The starting design is a 119-residue nanobody modelled against the mitochondrial 10 kDa heat shock protein from leotiomyceta.

Target sequence: MSTTLKSIKSLAPLLDRVLVQRVKMEAKTASGIFLPESSRKELNEARVLAVGPGGLDKDGKRVACGVKVGDKVLIPQYGGSPIKVGDEEFSLFKDHDILAKINE

Starting design: EVQLLESGGGEVQPGGSLRLSCAASGFTISSSHLSWYRQAPGKQREWVSVILPSGFTVYAESVKGRFTISRDNAKNTLYLQMSSLRAEDTAVYYCAKSPSIDIFSADYWGQGTLVTVKP

Predicted complex (target, then binder):
Amino acid sequence: MSTTLKSIKSLAPLLDRVLVQRVKMEAKTASGIFLPESSRKELNEARVLAVGPGGLDKDGKRVACGVKVGDKVLIPQYGGSPIKVGDEEFSLFKDHDILAKINE
Amino acid sequence: EVQLLESGGGEVQPGGSLRLSCAASGFTISSSHLSWYRQAPGKQREWVSVILPSGFTVYAESVKGRFTISRDNAKNTLYLQMSSLRAEDTAVYYCAKSPSIDIFSADYWGQGTLVTVKP
């Protein structure tokens, strides 16, 4: 179920949740050939926009998320909880569902 | 043509405040991803904050709670309100326009404005 919010200034993910936005393919190829809208696809790469304080372990201790704001990450093709703010779409993932950090 | 012009930099004491402005022309800021970056001497340029067309804002952890990004759509101007400034905030600050495909990148840059926080 996606949630549409008209206008919010920020989101603070709870526990081990991480707010991300998928990086999109450019409208043109590297050679400059314009791609049709139907052939554009969102990559499984995303940018981290907000990070929760971390989940709790079995002893109640805080375990920080493995990513930080600005990281580029690899996420599953499916999953997460979509959030739409205006015309922008974001996704909430649990930290453990994020596949990898992409080193730049 | 897209142009970005920063102003408001200067010298400030630790704990002080400054407001940076970025006058934009050649595009409408209300529909754009706009960012502040900074570059300290001898360091790589680092992202500071972004404001999305929806008004959603994101901050680097190092400035969260101290800096506020905002915009005035009528004046086509982006702002960065900086408070509780520290020596490590000394840098040239750049206004940037980000493409929608990756908001942590930038297509267009301003010339920068220097902020110096005295030790």
């Amino acid at each position: 179920m996606s949630t549409t919010l008209k206008s919010i200034k920020s989101l603070a993910p709870l526990l081990d949740r991480v707010l991300v936005q998928r990086v999109k393919m450019e409208a043109k190829t590297a050679s400059g050939i314009f791609l049709p809208e139907s052939s554009r696809k969102e990559l499984n790469e995303a940018r981290v926009l907000a990070v929760g304080p971390g989940g709790l372990d079995k002893d109640g201790k805080r375990v920080a998320c493995g990513v930080k704001v600005g990281d580029k990450v690899l996420i599953p093709q499916y999953g997460g909880s979509p959030i739409k703010v205006g015309d922008e779409e974001f996704s909430l993932f649990k930290d453990h569902d994020i596949l990898a950090k992409i080193n730049e | 043509e897209v142009q970005l012009l920063e102003s408001g930099g200067g010298e400030v004491q630790p704990g002080g405040s400054l407001r940076l402005s970025c006058a934009a022309s050649g595009f409408t800021i209300s529909s754009s991803h706009l960012s502040w970056y900074r570059q300290a001497p001898g360091k790589q340029r680092e992202w500071v904050s972004v404001i999305l067309p929806s008004g959603f804002t994101v901050y680097a952890e190092s400035v969260k709670g101290r800096f506020t990004i905002s915009r005035d759509n009528a004046k086509n101007t982006l702002y960065l309100q900086m408070s509780s400034l520290r020596a490590e905030d000394t840098a040239v600050y750049y206004c940037a326009k980000s493409p929608s495909i990756d908001i942590f990148s930038a297509d267009y840059w301003g010339q920068g404005t220097l902020v110096t926080v005295k030790p």

Numbering is sequential along each chain and follows no antibody scheme. The binder's CDR2 lies against the target's I8–L11 loop and nearby strand residues, including L19, E88 and F90. Its CDR3 meets target V23, K24, R47 and L49, while binder H33 hydrogen-bonds to target E88 and framework W47 rests on target V69.

All structures and outcomes here are computed, and none has been measured. Each step changes the incumbent, the best design so far.

## Step 1: S54H, G55Y, F56W, D102Y

Binder S54 touches target V85, G55 and F56 face the I8–L11 loop, and D102 forms a salt bridge with target R47. Is a variant with S54H, G55Y, F56W and D102Y expected to keep, gain or lose binding?

Prediction: It is likely to lose a great deal. No reliable pose emerges. Added bulk or the missing charge could be responsible, but these four changes cannot be separated here.

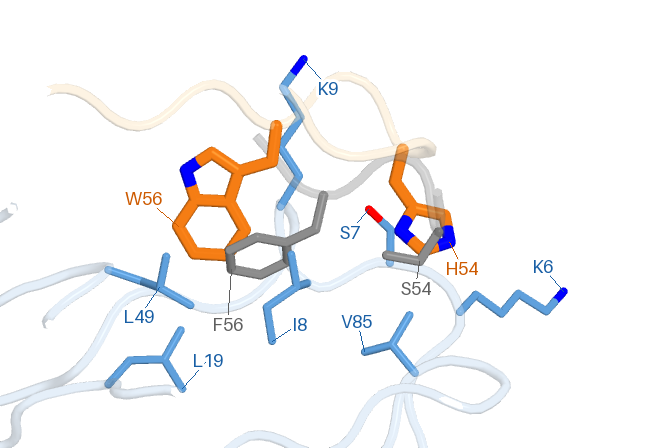
F56W and S54H, with old side chains gray and new ones orange, appear near target I8, K9, L19 and V85 in blue. These views use one predicted model apiece and draw its polar contacts as dashes; the text counts only contacts that most of the models share.

## Step 2: G55Y

Binder G55 only grazes target I8 and K9. Could G55Y alone cost the binder some grip?

Prediction: No, the modelled grip stays about as before. Tyrosine grazes the same residues, suggesting that its ring finds little to hold. The incumbent stays.

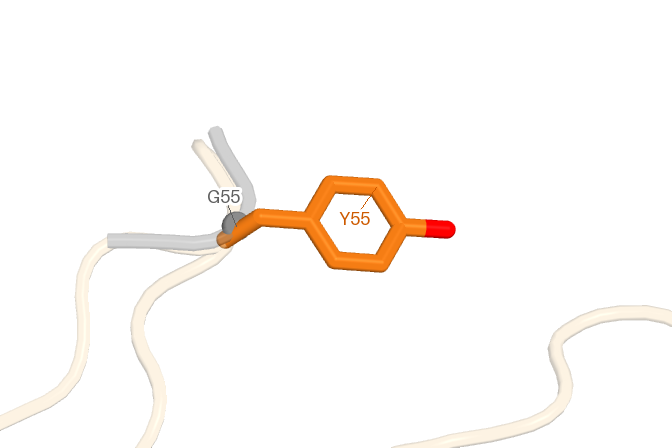
G55Y is shown with no target residue near enough to draw.

## Step 3: L52F, F56L, I101L, D102R

Binder L52 and F56 both touch target F90, I101 bonds to the target's K24 backbone, and D102 pairs with target R47. If a variant with L52F, F56L, I101L and D102R were made, would it lose grip?

Prediction: Yes, its predicted grip loosens sharply. Its placement becomes uncertain. Arginine facing positively charged R47 is a plausible culprit, though the other changes may contribute.

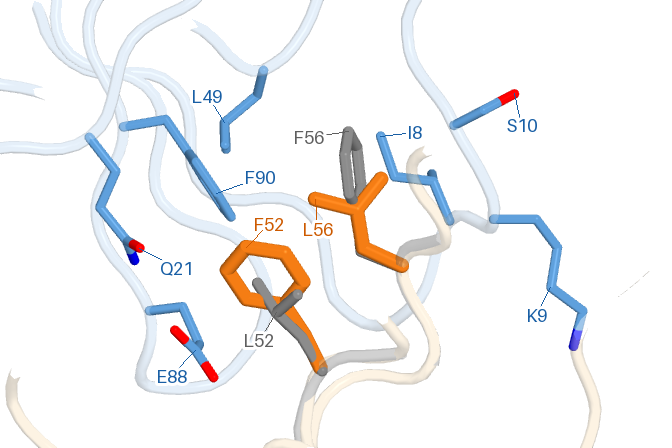
F56L and L52F are laid onto the incumbent's pose near target I8, K9, E88 and F90.

## Step 4: Y59L, I101H

Binder Y59 brushes target V69, while I101 lies against target K24 and E26. Can you tell whether Y59L with I101H damages the interface?

Prediction: No, binding is expected to hold. H101 loses the E26 contact but keeps the packing and backbone hydrogen bond with K24, a bond that needs no particular side chain. Neither change is adopted.

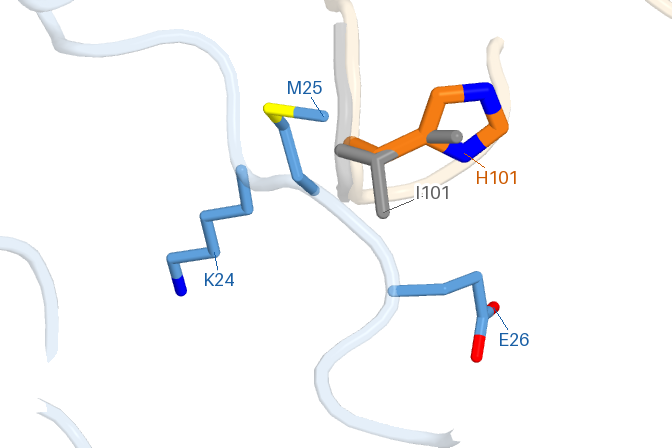
I101H appears beside target K24, M25 and E26.

## Step 5: L52H, I101M

Binder L52 rests against target E88 and F90, and I101 against target K24 and E26. Should we expect L52H with I101M to keep, gain or lose binding?

Prediction: A large loss is expected. There is no dependable pose to explain it. Since position 101 has already accepted histidine, suspicion falls more on the polar ring at 52.

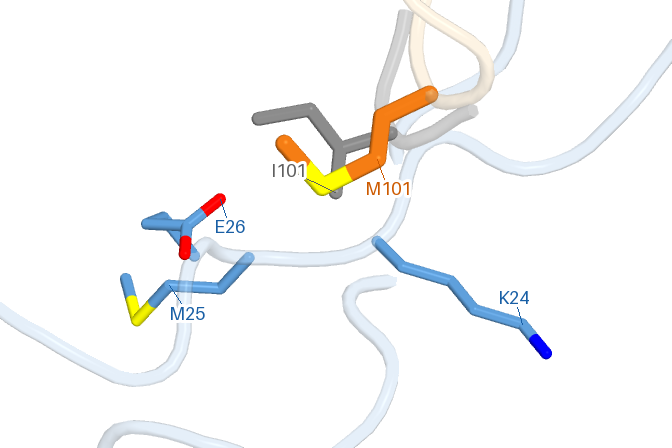
I101M is shown with target K24, M25 and E26.

## Step 6: D102Q

Binder D102 touches target V23 and pairs its charge with R47. Could D102Q weaken the binder's hold?

Prediction: Yes, the computed hold weakens greatly. The binder can no longer be placed with confidence. Glutamine can hydrogen-bond but is neutral, which suggests that the negative charge matters.

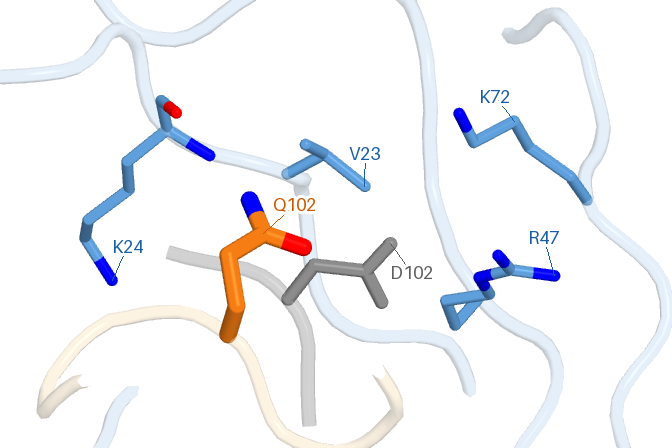
D102Q is overlaid on the incumbent's pose near target V23, K24, R47 and K72.

## Step 7: P53L, S54T, F56M, D102G

Binder P53 skims target E88, S54 meets target V85, F56 covers the I8–L11 loop, and D102 pairs with target R47. Would a variant carrying P53L, S54T, F56M and D102G lose grip?

Prediction: Yes, its modelled grip is far looser. No trustworthy arrangement emerges. Losing the acid at 102 may be enough, so we learn little about the other three changes.

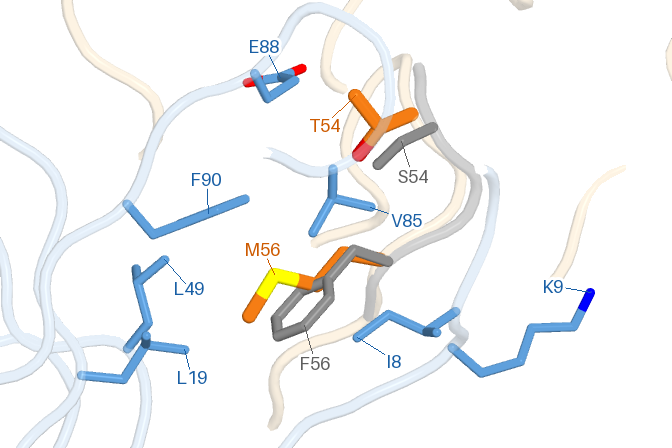
F56M and S54T are laid onto the incumbent's pose near target I8, L19, V85 and F90.

## Step 8: S54I, G55Y, I103V, F104R

Binder S54 touches target V85, and G55 grazes target I8 and K9. I103 and F104 share target L49, with F104 also reaching R47 and G70. Do S54I, G55Y, I103V and F104R together damage the interface?

Prediction: Yes, predicted binding suffers badly. The pose is unresolved. F104R puts a positive charge near R47 in place of an aromatic ring, a reasonable suspect that is not tested alone.

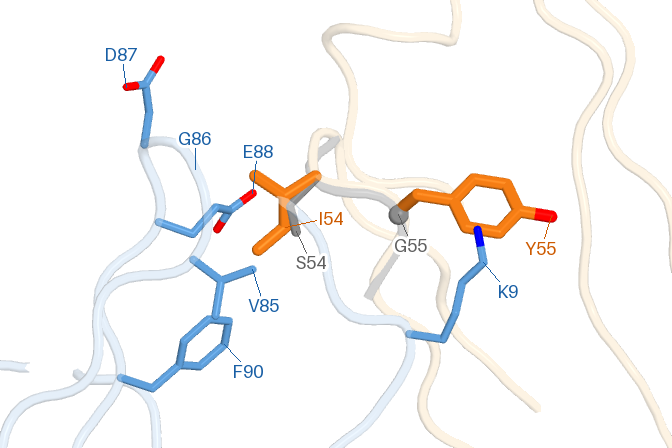
S54I and G55Y are overlaid on the incumbent's pose near target K9, V85, E88 and F90.

## Step 9: F56W

Binder F56 nestles among target I8, K9, S10, L11, L19 and F90. Is F56W expected to keep, gain or lose binding?

Prediction: It is expected to keep it. Tryptophan retains those contacts, reaches target V85 and hydrogen-bonds to the I8 backbone, while binder L52 loses touch with target E88. The site apparently accepts a larger ring without rewarding it, and F56 stays.

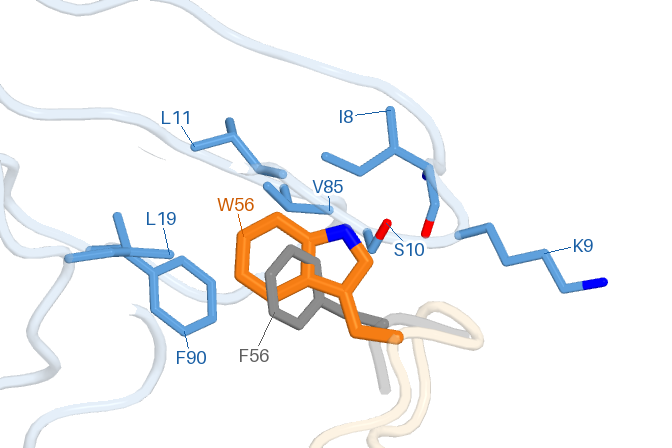
F56W sits among target I8, K9, S10, L11, L19, V85 and F90.

## Step 10: H33N, S54A, V58F, D102E

Binder H33, S54, V58 and D102 engage target E88, V85, L49 and R47, respectively. Could H33N, S54A, V58F and D102E cost the binder some grip?

Prediction: Yes, the predicted grip loosens severely. With no credible pose, contacts cannot identify the cause. Keeping a negative charge at 102 is evidently not sufficient.

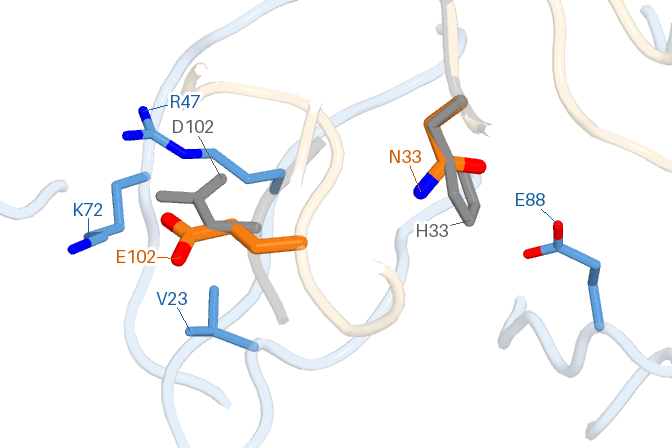
D102E and H33N are laid onto the incumbent's pose near target V23, R47, K72 and E88.

## Step 11: L52R

Binder L52 leans on target E88 and F90. If the L52R variant were made, would it lose grip?

Prediction: Yes, its computed grip is much weaker. The binder finds no convincing position. Although arginine might seem a good partner for E88, this spot probably needs a compact, nonpolar side chain against F90.

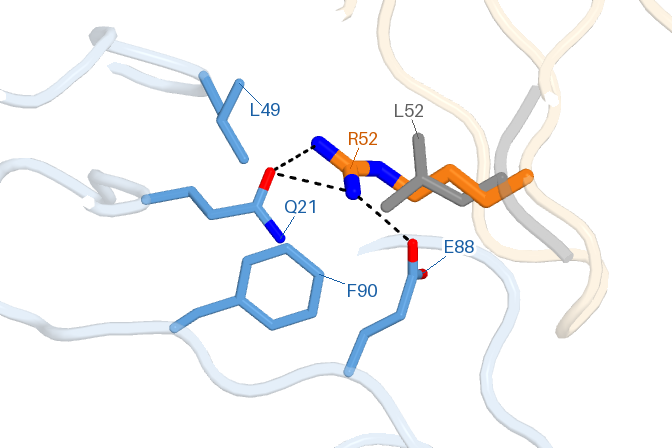
L52R is shown with target Q21, L49, E88 and F90.

## Step 12: D102I

Binder D102 supplies both packing against target V23 and a salt bridge to R47. Does D102I damage the interface?

Prediction: Yes, binding is expected to suffer heavily. The pose is again uncertain. As with glutamine, the charge is gone, and hydrophobic bulk seems unable to replace it.

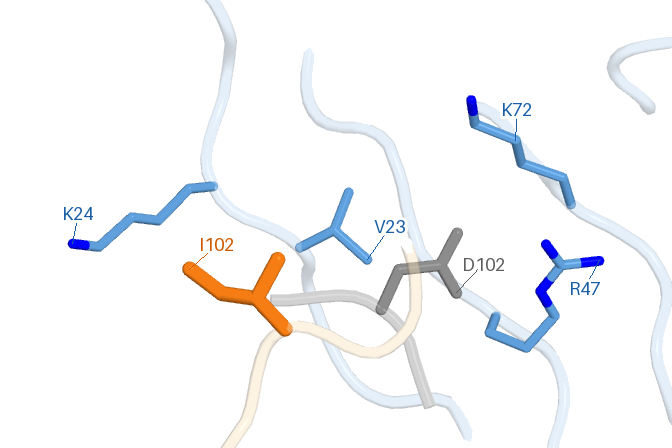
D102I appears near target V23, K24, R47 and K72.

## Step 13: D102E

D102E lengthens the binder's acid beside target V23 and R47 by one carbon. Would you expect it to keep, gain or lose binding?

Prediction: It is predicted to keep it. E102 loses the packing but preserves the R47 salt bridge, supporting charge as the key feature. This also points to the accompanying changes in step 10. The starting design remains the incumbent.

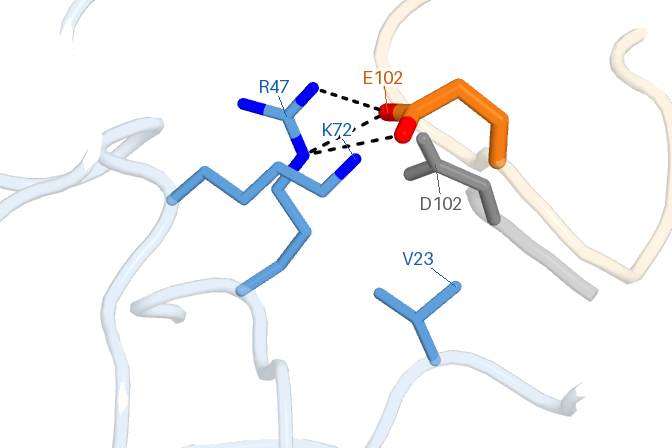
D102E is shown beside target V23, R47 and K72.

## Step 14: G55N, F56T

Binder G55 brushes target I8 and K9, while F56 spans that loop, L19 and F90. Could G55N with F56T cost some grip?

Prediction: Yes, the modelled grip loosens. N55 only skims K9, and T56 scarcely reaches I8 and F90. Binder T57 also loses its hydrogen bonds to the K9 backbone, so the ring at 56 may help hold its neighbour in place.

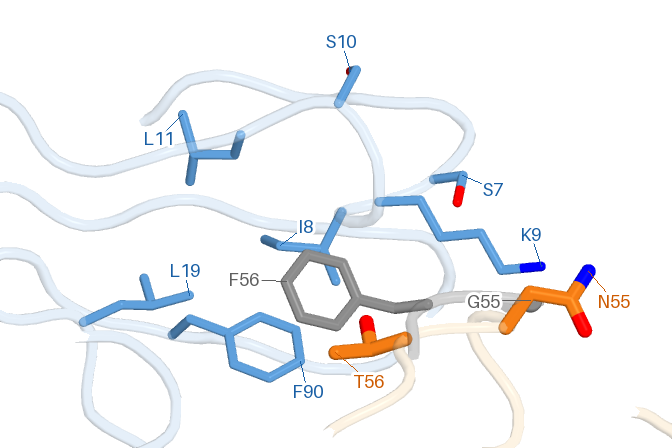
F56T and G55N appear near target I8, K9, L11, L19 and F90.

## Step 15: I101S, I103P

Binder I101 contacts target K24 and E26, and I103 rests on target L49. Would a variant with I101S and I103P lose grip?

Prediction: No, its predicted grip tightens, and it becomes the incumbent. S101 keeps the K24 packing and backbone bond, P103 leaves L49 and grazes target Q21, and binder S54 gains contact with target E88. These contacts do not clearly explain the gain. Proline may steady CDR3, but neither change is isolated.

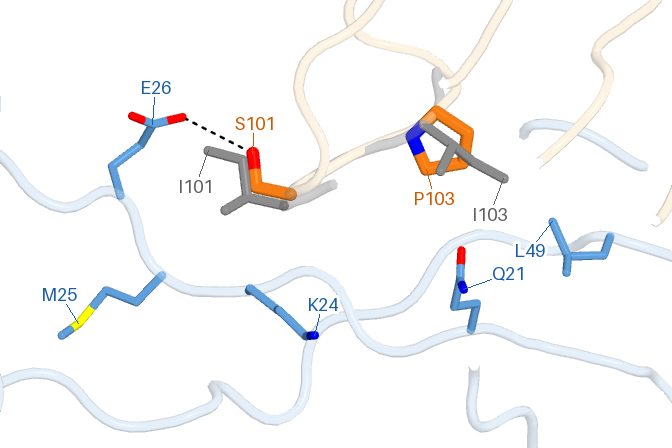
I101S and I103P are shown with target Q21, K24, E26 and L49.

## Step 16: L52F, D102E

In the new incumbent, L52 still touches target E88 and F90, and D102 still pairs with target R47. Can you tell whether L52F with D102E harms the interface?

Prediction: Yes, computed binding suffers greatly. No reliable placement is found. D102E is tolerated in the starting design, so crowding by the ring at 52 is the likelier cause.

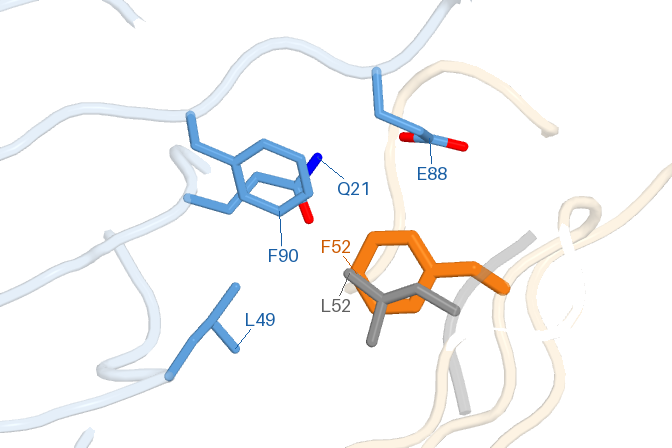
L52F appears among target Q21, L49, E88 and F90.

## Step 17: T57E

Binder T57 hydrogen-bonds to the target's K9 backbone through both its backbone and its side chain. Is T57E expected to keep, gain or lose binding?

Prediction: It is expected to gain, and T57E joins the incumbent. E57 keeps the backbone bond and trades the side-chain bond for packing against K9, while binder S54 adds a backbone hydrogen bond to target E88. Attraction to lysine may help, although no salt bridge appears.

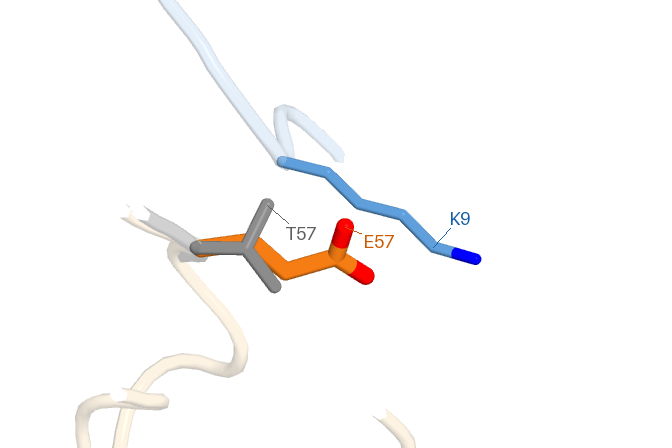
T57E is shown beside target K9.

## Step 18: H33Y, P53I, P99R, A106V

Binder H33 by now has no steady target contact, nor do P99 and A106, and P53 only brushes target E88. Could H33Y, P53I, P99R and A106V cost the binder some grip?

Prediction: No, the modelled grip tightens, and all four are kept. Y33 hydrogen-bonds to target Q21 and E88, while I53 presses against E88 and bonds to it through its backbone. Binder L52 exchanges E88 for target L49, which F56 stops touching. R99 and V106 make no lasting contact, so the first two changes look more influential, though none is tested alone.

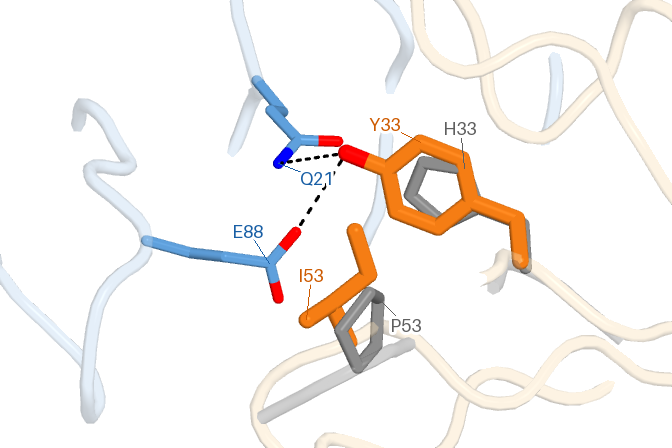
H33Y and P53I appear with target Q21 and E88.

## What the target wants

The best design comes from step 18 and carries H33Y, P53I, T57E, P99R, I101S, I103P and A106V. Its interface is confidently modelled, and its predicted binding is far better than at the start.

Final design: EVQLLESGGGEVQPGGSLRLSCAASGFTISSSYLSWYRQAPGKQREWVSVILISGFEVYAESVKGRFTISRDNAKNTLYLQMSSLRAEDTAVYYCAKSRSSDPFSVDYWGQGTLVTVKP

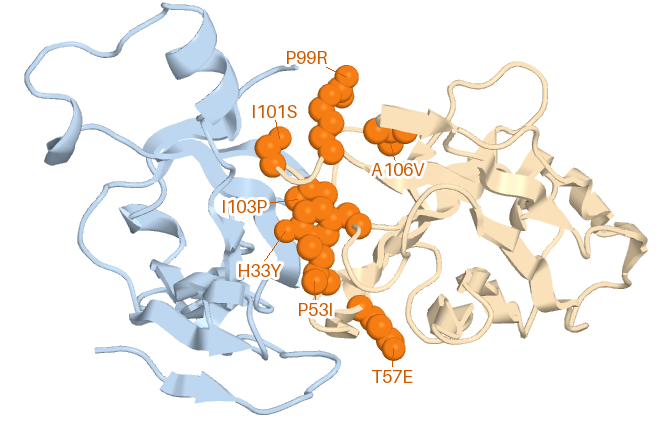
The whole final complex shows the target in pale blue and the binder in pale orange, with side chains that differ from the start as orange spheres.

The predictions favor three binder anchors: an acid at 102 facing target R47, leucine at 52 against target F90, and an aromatic ring, phenylalanine or tryptophan, at 56 against the target's I8–L11 loop. Backbone hydrogen bonds from binder 57 and 101 to target K9 and K24 support them. Glutamate is favored over threonine at 57, while 101 accepts varied side chains.

With less certainty, because the changes come in groups, the predictions favor serine at 101 with proline at 103, and tyrosine at 33 with isoleucine at 53, which join S54 in hydrogen-bonding to target E88. They also suggest keeping F104 against target R47 and G70. They argue against removing the negative charge at 102, putting a charged or ring-bearing residue at 52, or shrinking 56 to a small polar side chain.